# Fitting an antibody to a helix-turn-helix protein

An aspartate in a short loop between two strands was the landmark of this site on a helix-turn-helix domain-containing protein from Bacilli. The binder was an antibody Fv. All structures and effects on binding described here came from a prediction model, and none was measured in a laboratory.

Target: MYLTIDQTAEYLNLPVHEIQRLIRENQIRIVTVDDEILIYQEQFNLFLKEMEKKKRERDEFLSTPIPEDPDIKDED

Starting design: VH: QVQLVQSGAEVKKPGSSVKVSCKASGGTFSKTLISWVRQAPGQGLEYLGYIFIKYDWANYNEKFKGRVTITADKSTSTAYMELSSLRSEDTAVYYCARISVPMKPGTNFKSVWGQGTMVTVSS VL: DVVMTQSPLSLPVTLGQPASISCRSSQSVLFPEGDNFLNWFQQRPGQSPRRLIYKASNRESGVPDRFSGSGSGTDFTLKISRVEAEDVGVYYCMQSLELPYTFGQGTKLEIK

Predicted complex (target, then binder):
Amino acid sequence: MYLTIDQTAEYLNLPVHEIQRLIRENQIRIVTVDDEILIYQEQFNLFLKEMEKKKRERDEFLSTPIPEDPDIKDED
Amino acid sequence: QVQLVQSGAEVKKPGSSVKVSCKASGGTFSKTLISWVRQAPGQGLEYLGYIFIKYDWANYNEKFKGRVTITADKSTSTAYMELSSLRSEDTAVYYCARISVPMKPGTNFKSVWGQGTMVTVSS
Amino acid sequence: DVVMTQSPLSLPVTLGQPASISCRSSQSVLFPEGDNFLNWFQQRPGQSPRRLIYKASNRESGVPDRFSGSGSGTDFTLKISRVEAEDVGVYYCMQSLELPYTFGQGTKLEIK
């Protein structure tokens, strides 16, 4: 599925200027078709998979009962 | 039916700047992608960059980073390319062009090139 | 940058005979949806370039059917089935997948 720059910004929850920067730095693959910039959505699948994994890990942590000691620090 | 008409030939000294205009007619300028390409005498074609008029956003060939500025004025349907710090090797014909590709065969999306603007850089 | 290499650079042809021009890219210009972002341009003497072929094999509207393009990935060919006098000029391939877009060196077609 092809997205415009604005649609890509919304899809990734990033500002438009960040999408433009990533294009300029060759971090995002684009095509120029019908006087438009189109961005192939599926190139972001790995990035989104990693974000889903991190969200699941956060949700599991938050469901763990909090100890009585409020000063427990982050552990590895 | 889209036409691109460029400004006239220019002779410049090394170290100066040149700004070439490209006036569009016969289409919808605000929805156009305009590319800039140059050709040194007797040489091949070299891509400089493009501007997406819809987004008022330009992207450049890294080789020219810091020397090329591509802009557009929607009120006059005119795109501009400015090249600064001119050198003798910048002597070339400069073209503006609409050369994005059609998504589907058989569309009314033809390539269009301006007539070219000769820029000569000499002492 | 994607390097586009054309061969031959000079192509003398007898009127009415076929002509073939090769273009090789240093990396694939094939996009995941199956499109090759490879274009062919013709520049007649004293004129601006014009596009003949886009996406490797699609003839632009108004281009005679004696022109055809083929190839995929890194290897592409422009063919003229029967060369006519008006075909004299320089032919360029161009990739339009990776910025900066890049052209081959050009192939000068002449009538011998």
């Amino acid at each position: 599925m092809y997205l415009t720059i604005d649609q890509t910004a919304e899809y990734l929850n990033l500002p438009v200027h960040e999408i433009q920067r990533l294009i300029r730095e060759n971090q995002i693959r684009i095509v120029t078709v019908d006087d438009e910039i189109l961005i192939y959505q599926e190139q972001f699948n790995l990035f989104l998979k990693e974000m889903e994994k991190k969200k699941r890990e956060r949700d599991e942590f938050l469901s763990t009962p909090i100890p009585e000691d409020p000063d427990i620090k982050d552990e590895d | 039916q889209v036409q691109l008409v460029q400004s006239g030939a220019e002779v410049k000294k090394p170290g100066s700047s040149v700004k070439v205009s490209c006036k569009a007619s016969g289409g919808t300028f605000s929805k156009t992608l305009i590319s800039w390409v140059r050709q040194a005498p007797g040489q091949g074609l070299e891509y400089l960059g493009y501007i997406f008029i819809k987004y008022d956003w330009a992207n450049y060939n890294e080789k020219f980073k810091g020397r090329v500025t591509i802009t557009a004025d929607k009120s006059t349907s005119t795109a501009y390319m400015e090249l600064s710090s001119l050198r003798s090797e910048d002597t070339a014909v400069y073209y503006c062009a609409r050369i994005s590709v059609p998504m589907k065969p058989g569309t009314n999306f033809k390539s269009v090139w301006g007539q070219g603007t000769m820029v000569t850089v000499s002492s | 940058d994607v390097v586009m290499t054309q061969s031959p650079l000079s192509l003398p042809v007898t009127l009415g005979q076929p002509a073939s021009i090769s273009c090789r890219s240093s990396q694939s210009v094939l996009f995941p949806e199956g499109d090759n972002f490879l274009n062919w341009f013709q520049q007649r003497p004293g004129q601006s370039p014009r596009r003949l072929i886009y996406k490797a094999s699609n003839r632009e509207s108004g281009v005679p059917d004696r022109f055809s393009g083929s190839g995929s990935g890194t290897d592409f060919t422009l063919k003229i089935s029967r060369v006519e006098a008006e075909d004299v000029g320089v032919y360029y391939c161009m990739q339009s997948l990776e910025l900066p877009y890049t052209f081959g060196q050009g192939t000068k077609l002449e009538i011998k």

Numbering runs sequentially along each chain. H: and L: mark the binder's heavy and light chains, and residues without a prefix belong to the target.

At the start, that aspartate, Asp35, formed a salt bridge with H:Arg98. CDR-H2 reached the helix bearing Gln20, Ile23 and Arg24, while CDR-L1 covered Tyr2 and Tyr40. Each step was made on, and compared with, the baseline, the best design so far.

## The strands and their acidic loop

Step 1, H:N59D/L:F37L, ranked about level with the baseline and was not kept. In CDR-L1, leucine retained the phenylalanine's contact with Val31 but not Val33. In CDR-H2, aspartate gave up the asparagine's faint contacts with Ile23 and Arg24. These losses appeared tolerable.

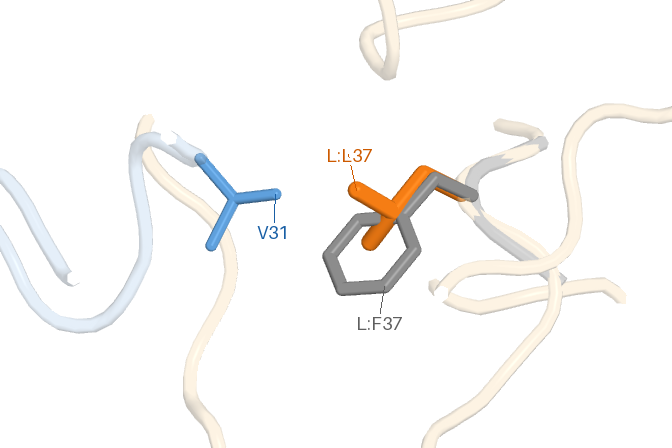
L:F37L beside Val31, with the old binder laid onto the new pose, the old side chain gray, the new one orange and the target blue. Dashes in these pictures mark polar contacts in a single prediction; the text counts only contacts that most of the models share.

Step 2, H:K54A/H:S100G, was predicted to bind worse. H:Lys54 of CDR-H2 had only grazed Glu36, whereas H:Ser100 of CDR-H3 had hydrogen-bonded to both the backbone and side chain of Asp35. Losing that hydroxyl was the likelier cause, but the changes came together and the variant could not be placed reliably.

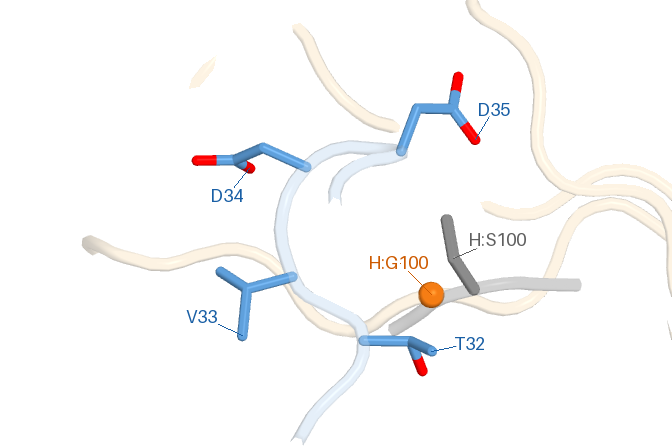
H:S100G with Thr32, Val33, Asp34 and Asp35.

H:F52Y, in step 3, left the ranking essentially unchanged and was set aside. This CDR-H2 ring still lay against Glu36 and Ile37, and as tyrosine it also reached Ile5 and hydrogen-bonded to Glu36. The loss of a backbone hydrogen bond from H:Leu33 to Asp35 may have offset those gains.

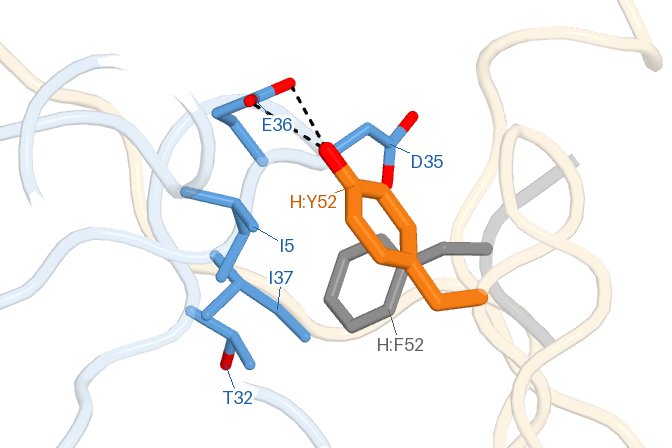
H:F52Y among Ile5, Glu36 and Ile37.

Step 4 introduced H:P102N and ranked worse. The CDR-H3 proline had merely brushed Val33 and Asp34, and no dependable pose emerged for the variant, so contacts did not explain the result. Proline restricts the backbone and may have helped shape the loop.

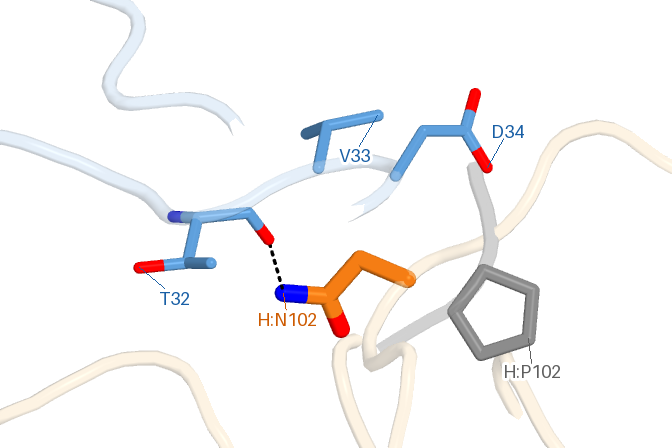
H:P102N near Thr32, Val33 and Asp34.

## The helix face and the neighboring loop

With H:W57L, step 5 ranked far better and became the baseline. Leucine in CDR-H2 kept the tryptophan's packing against Gln20, Ile23 and Arg24, though not Ile37. Meanwhile H:Tyr55 gained contact with Gln20, and H:Asn59 formed hydrogen bonds to Asn26 and the Ile23 backbone. The smaller side chain probably let its neighbors settle against the helix.

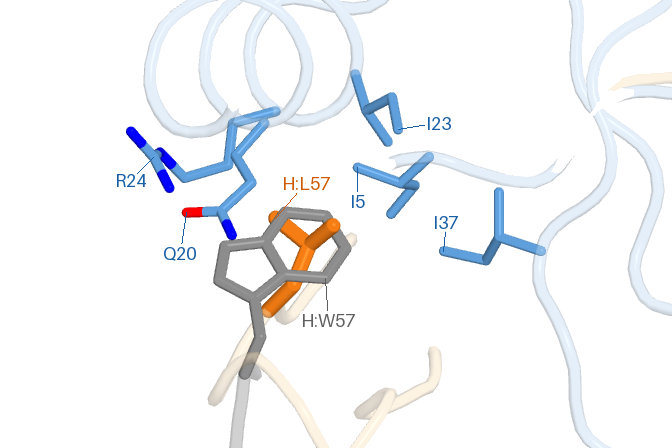
H:W57L with Gln20, Ile23, Arg24 and Ile37.

Step 6, H:N59I/H:P102Y, ranked worse. Isoleucine touched Ile23 but lacked the amide that had bonded to its backbone and to Asn26. The new tyrosine lay against Asp34 and hydrogen-bonded to Asp35, yet H:Ser100 lost its packing on Thr32 and Val33. Either change could have been responsible.

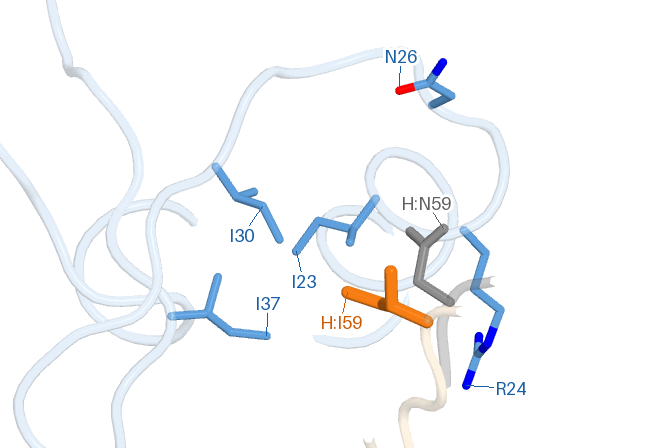
H:N59I beside Ile23, Arg24 and Asn26.

The pair H:K31Y/H:Y55V in step 7 was predicted to bind far worse. H:Lys31 of CDR-H1 had scarcely met Asp35, but H:Tyr55 had rested on Ile5 and Gln20 and hydrogen-bonded to Asp6. Valine has neither that reach nor a hydroxyl. This suggested a cause, although the change was not isolated and the variant's pose was uncertain.

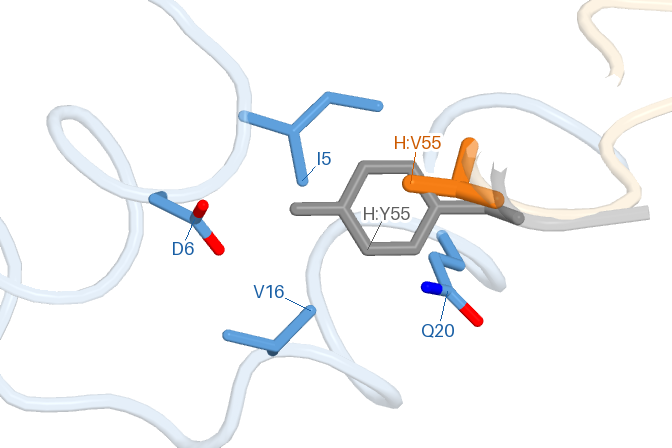
H:Y55V near Ile5, Asp6 and Gln20, with the variant laid onto the earlier design's pose.

Step 8 combined H:N59I/H:S100R and ranked worse. The asparagine's hydrogen bonds vanished again. Arginine made a salt bridge with Asp35, but without the serine's fit against Thr32 and Val33, and H:Val101 lost its backbone bond to Thr32. A complementary charge was not enough to make up for the combined losses.

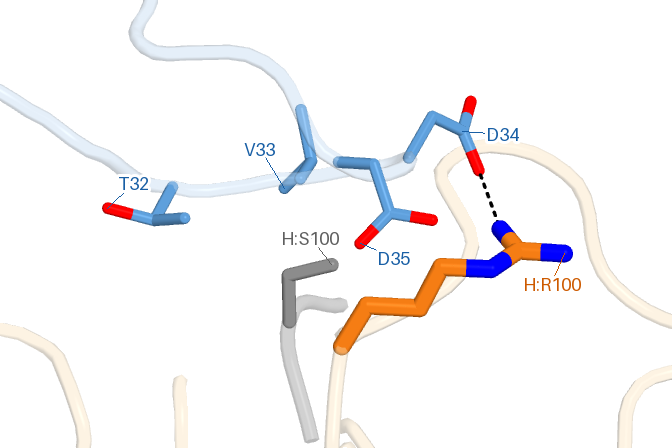
H:S100R with the target segment from Thr32 to Asp35.

## Along the strand edge

Step 9, H:L33N/H:V101F, was predicted to bind worse. H:Leu33 of CDR-H1 had packed against Thr32 and Asp35, which asparagine hardly touched. In CDR-H3, H:Val101 had paired backbone to backbone with Thr32 and Asp34, and phenylalanine kept only the Asp34 bond. Both changes plausibly loosened the fit.

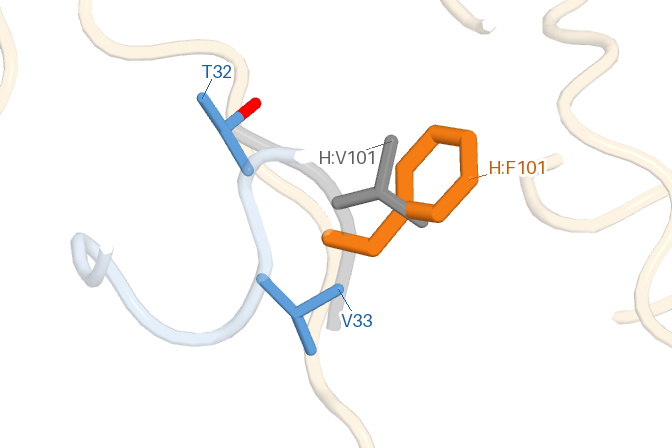
H:V101F beside Thr32 and Val33.

In step 10, H:S100W/H:F109M ranked far worse. Tryptophan still hydrogen-bonded to Asp35 but lost the serine's bond to its backbone and the contacts with Thr32 and Val33. Further along CDR-H3, methionine gave up the phenylalanine's packing on Asp34 and Asp35. Crowding at one position and lost cover at the other may both have contributed.

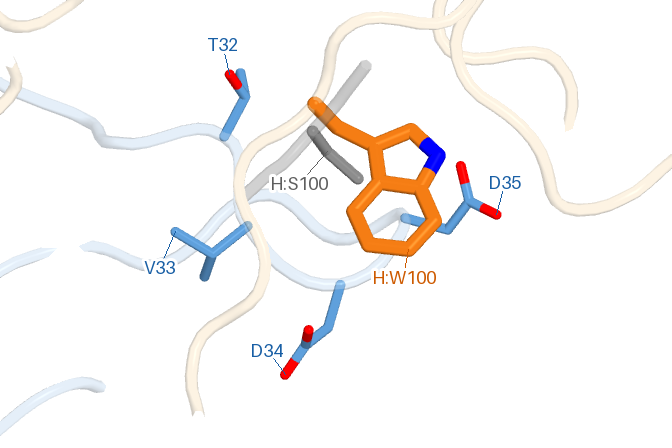
H:S100W with Thr32, Val33, Asp34 and Asp35.

Step 11 made H:L33N alone, and it ranked worse. The backbone bond to Asp35 survived, but the leucine's packing did not, and H:Tyr55 lost its bond to Asp6. This change was therefore harmful by itself, which left the role of H:V101F in step 9 unresolved.

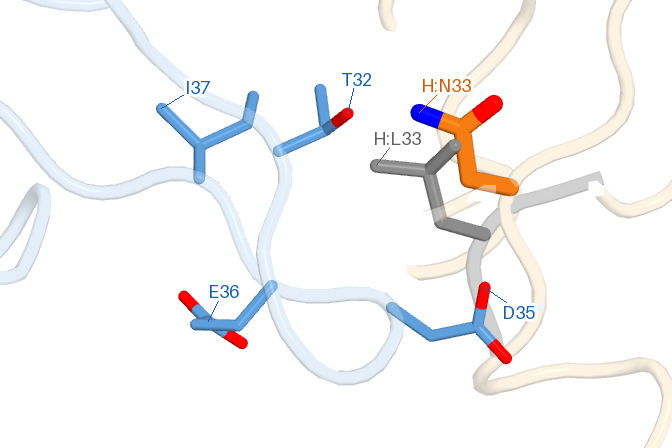
H:L33N near Thr32, Asp35, Glu36 and Ile37.

## The Tyr2 patch and the adjoining strand

L:D35S made no appreciable difference to the ranking in step 12 and was not carried forward. The CDR-L1 aspartate had only skimmed Tyr2, and serine made no lasting contact, as might be expected at the rim of an interface.

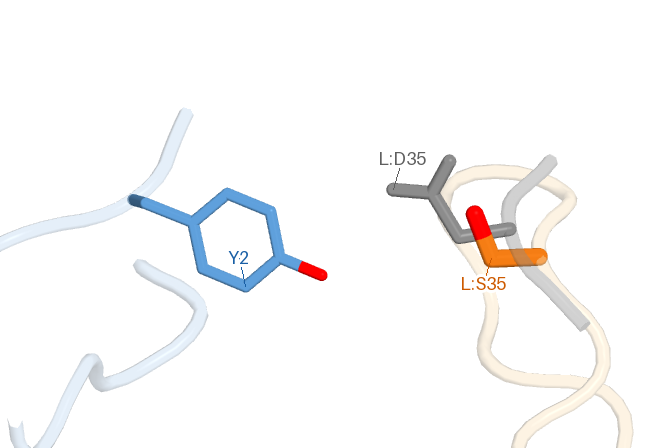
L:D35S near Tyr2.

Step 13, L:F37D/L:Y101S, was predicted to bind far worse. Aspartate abandoned the phenylalanine's packing on Val31 and Val33, and serine in CDR-L3 lost the tyrosine's hydrogen bond to Thr32. Since L:Leu37 had been tolerated in step 1, the valines may simply have needed a nonpolar partner, though the two changes were not separated.

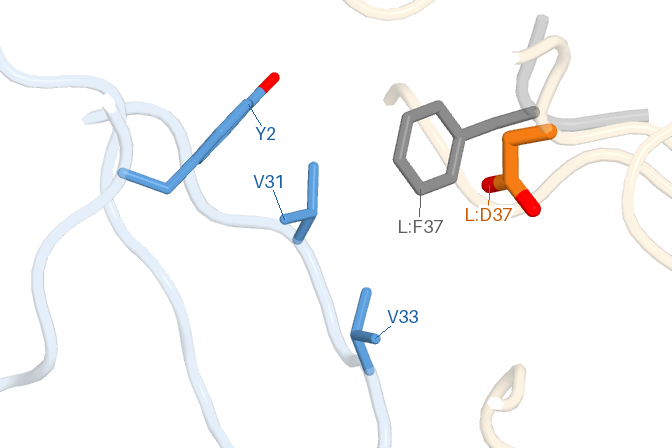
L:F37D with Tyr2, Val31 and Val33.

H:L33H ranked worse in step 14. Histidine reproduced the leucine's contacts with Thr32 and Asp35, but H:Ser100 lost Val33 and H:Val101 lost its backbone bond to Thr32. Together with the asparagine variant, this suggested that an aliphatic side chain suited the position better than a polar one.

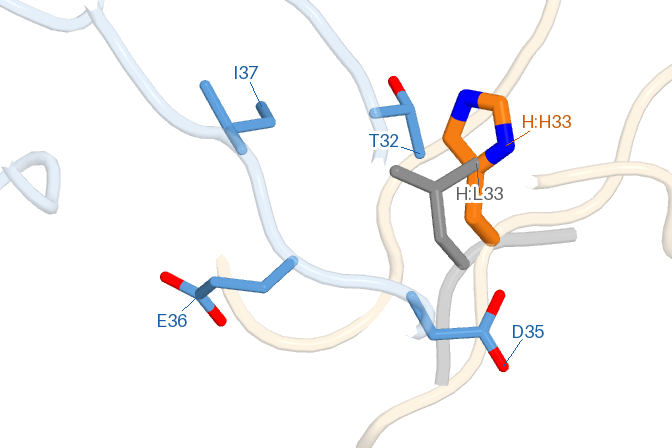
H:L33H among Thr32, Asp35, Glu36 and Ile37.

Step 15, L:F31D, was predicted to bind better and became the baseline. The CDR-L1 phenylalanine had touched Tyr2, Arg29, Val31 and Tyr40. Aspartate kept only Tyr2 but added a hydrogen bond to it, while H:Tyr50 gained contact with Ile30. A directed polar bond may have suited this patch better than broad aromatic packing.

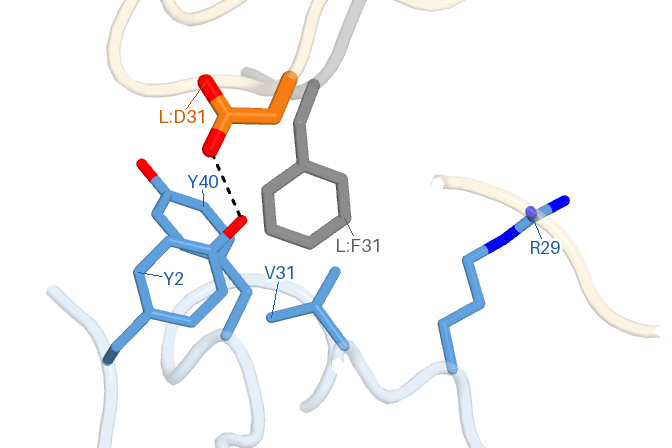
L:F31D with Tyr2, Arg29, Val31 and Tyr40.

In step 16, H:T32L/H:M103R ranked better and was kept. Leucine in CDR-H1 grazed Asp35 as threonine had, and arginine in CDR-H3 preserved the methionine's packing on Val33 and backbone bond to Asp34. The contacts did not explain the gain. Positive charge near the acidic loop might have helped, but neither change was tried alone.

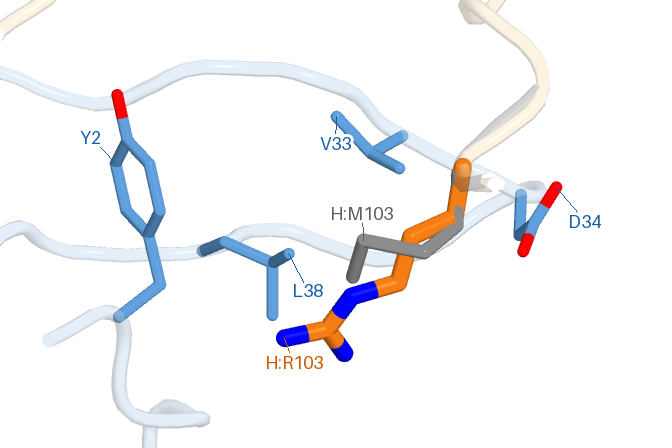
H:M103R near Tyr2, Val33, Asp34 and Leu38.

## The whole interface

The best design carried H:T32L/H:W57L/H:M103R/L:F31D. It ranked far better than the start, and its interface was predicted with confidence.

Final design: VH: QVQLVQSGAEVKKPGSSVKVSCKASGGTFSKLLISWVRQAPGQGLEYLGYIFIKYDLANYNEKFKGRVTITADKSTSTAYMELSSLRSEDTAVYYCARISVPRKPGTNFKSVWGQGTMVTVSS VL: DVVMTQSPLSLPVTLGQPASISCRSSQSVLDPEGDNFLNWFQQRPGQSPRRLIYKASNRESGVPDRFSGSGSGTDFTLKISRVEAEDVGVYYCMQSLELPYTFGQGTKLEIK

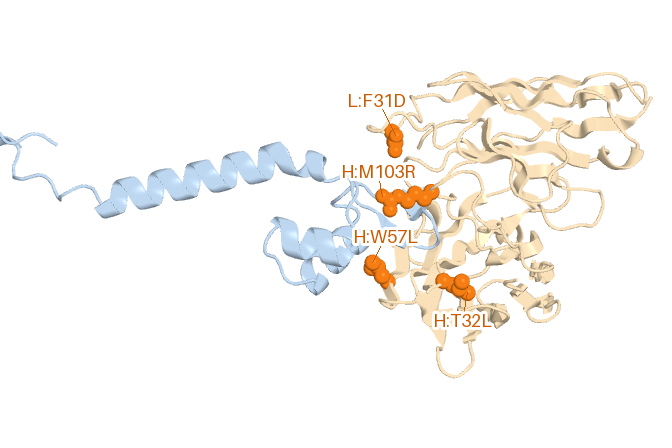
The final complex, with the target pale blue, the binder pale orange and the side chains that differ from the start as orange spheres.

At the acidic loop and its strands, the predictions favored aliphatic H:Leu33, the small hydroxyl side chain of H:Ser100, backbone pairing through H:Val101, and rigid H:Pro102. Around them lay aromatic H:Phe109 and the positive charges of H:Arg103 and H:Arg98, the latter never varied.

At the helix, they favored medium-sized, nonpolar H:Leu57, flanked by the hydrogen-bonding side chains of H:Tyr55 and H:Asn59. On the light chain, they favored polar L:Asp31 at Tyr2, nonpolar cover for Val31 from L:Phe37, and the bond from L:Tyr101 to Thr32. Several of these preferences rested on paired changes.

The predictions argued against tryptophan in place of H:Leu57, polar replacements for H:Leu33, and combinations that removed or enlarged the H:Ser100 side chain or stripped away the hydrogen bonds to the helices and strand.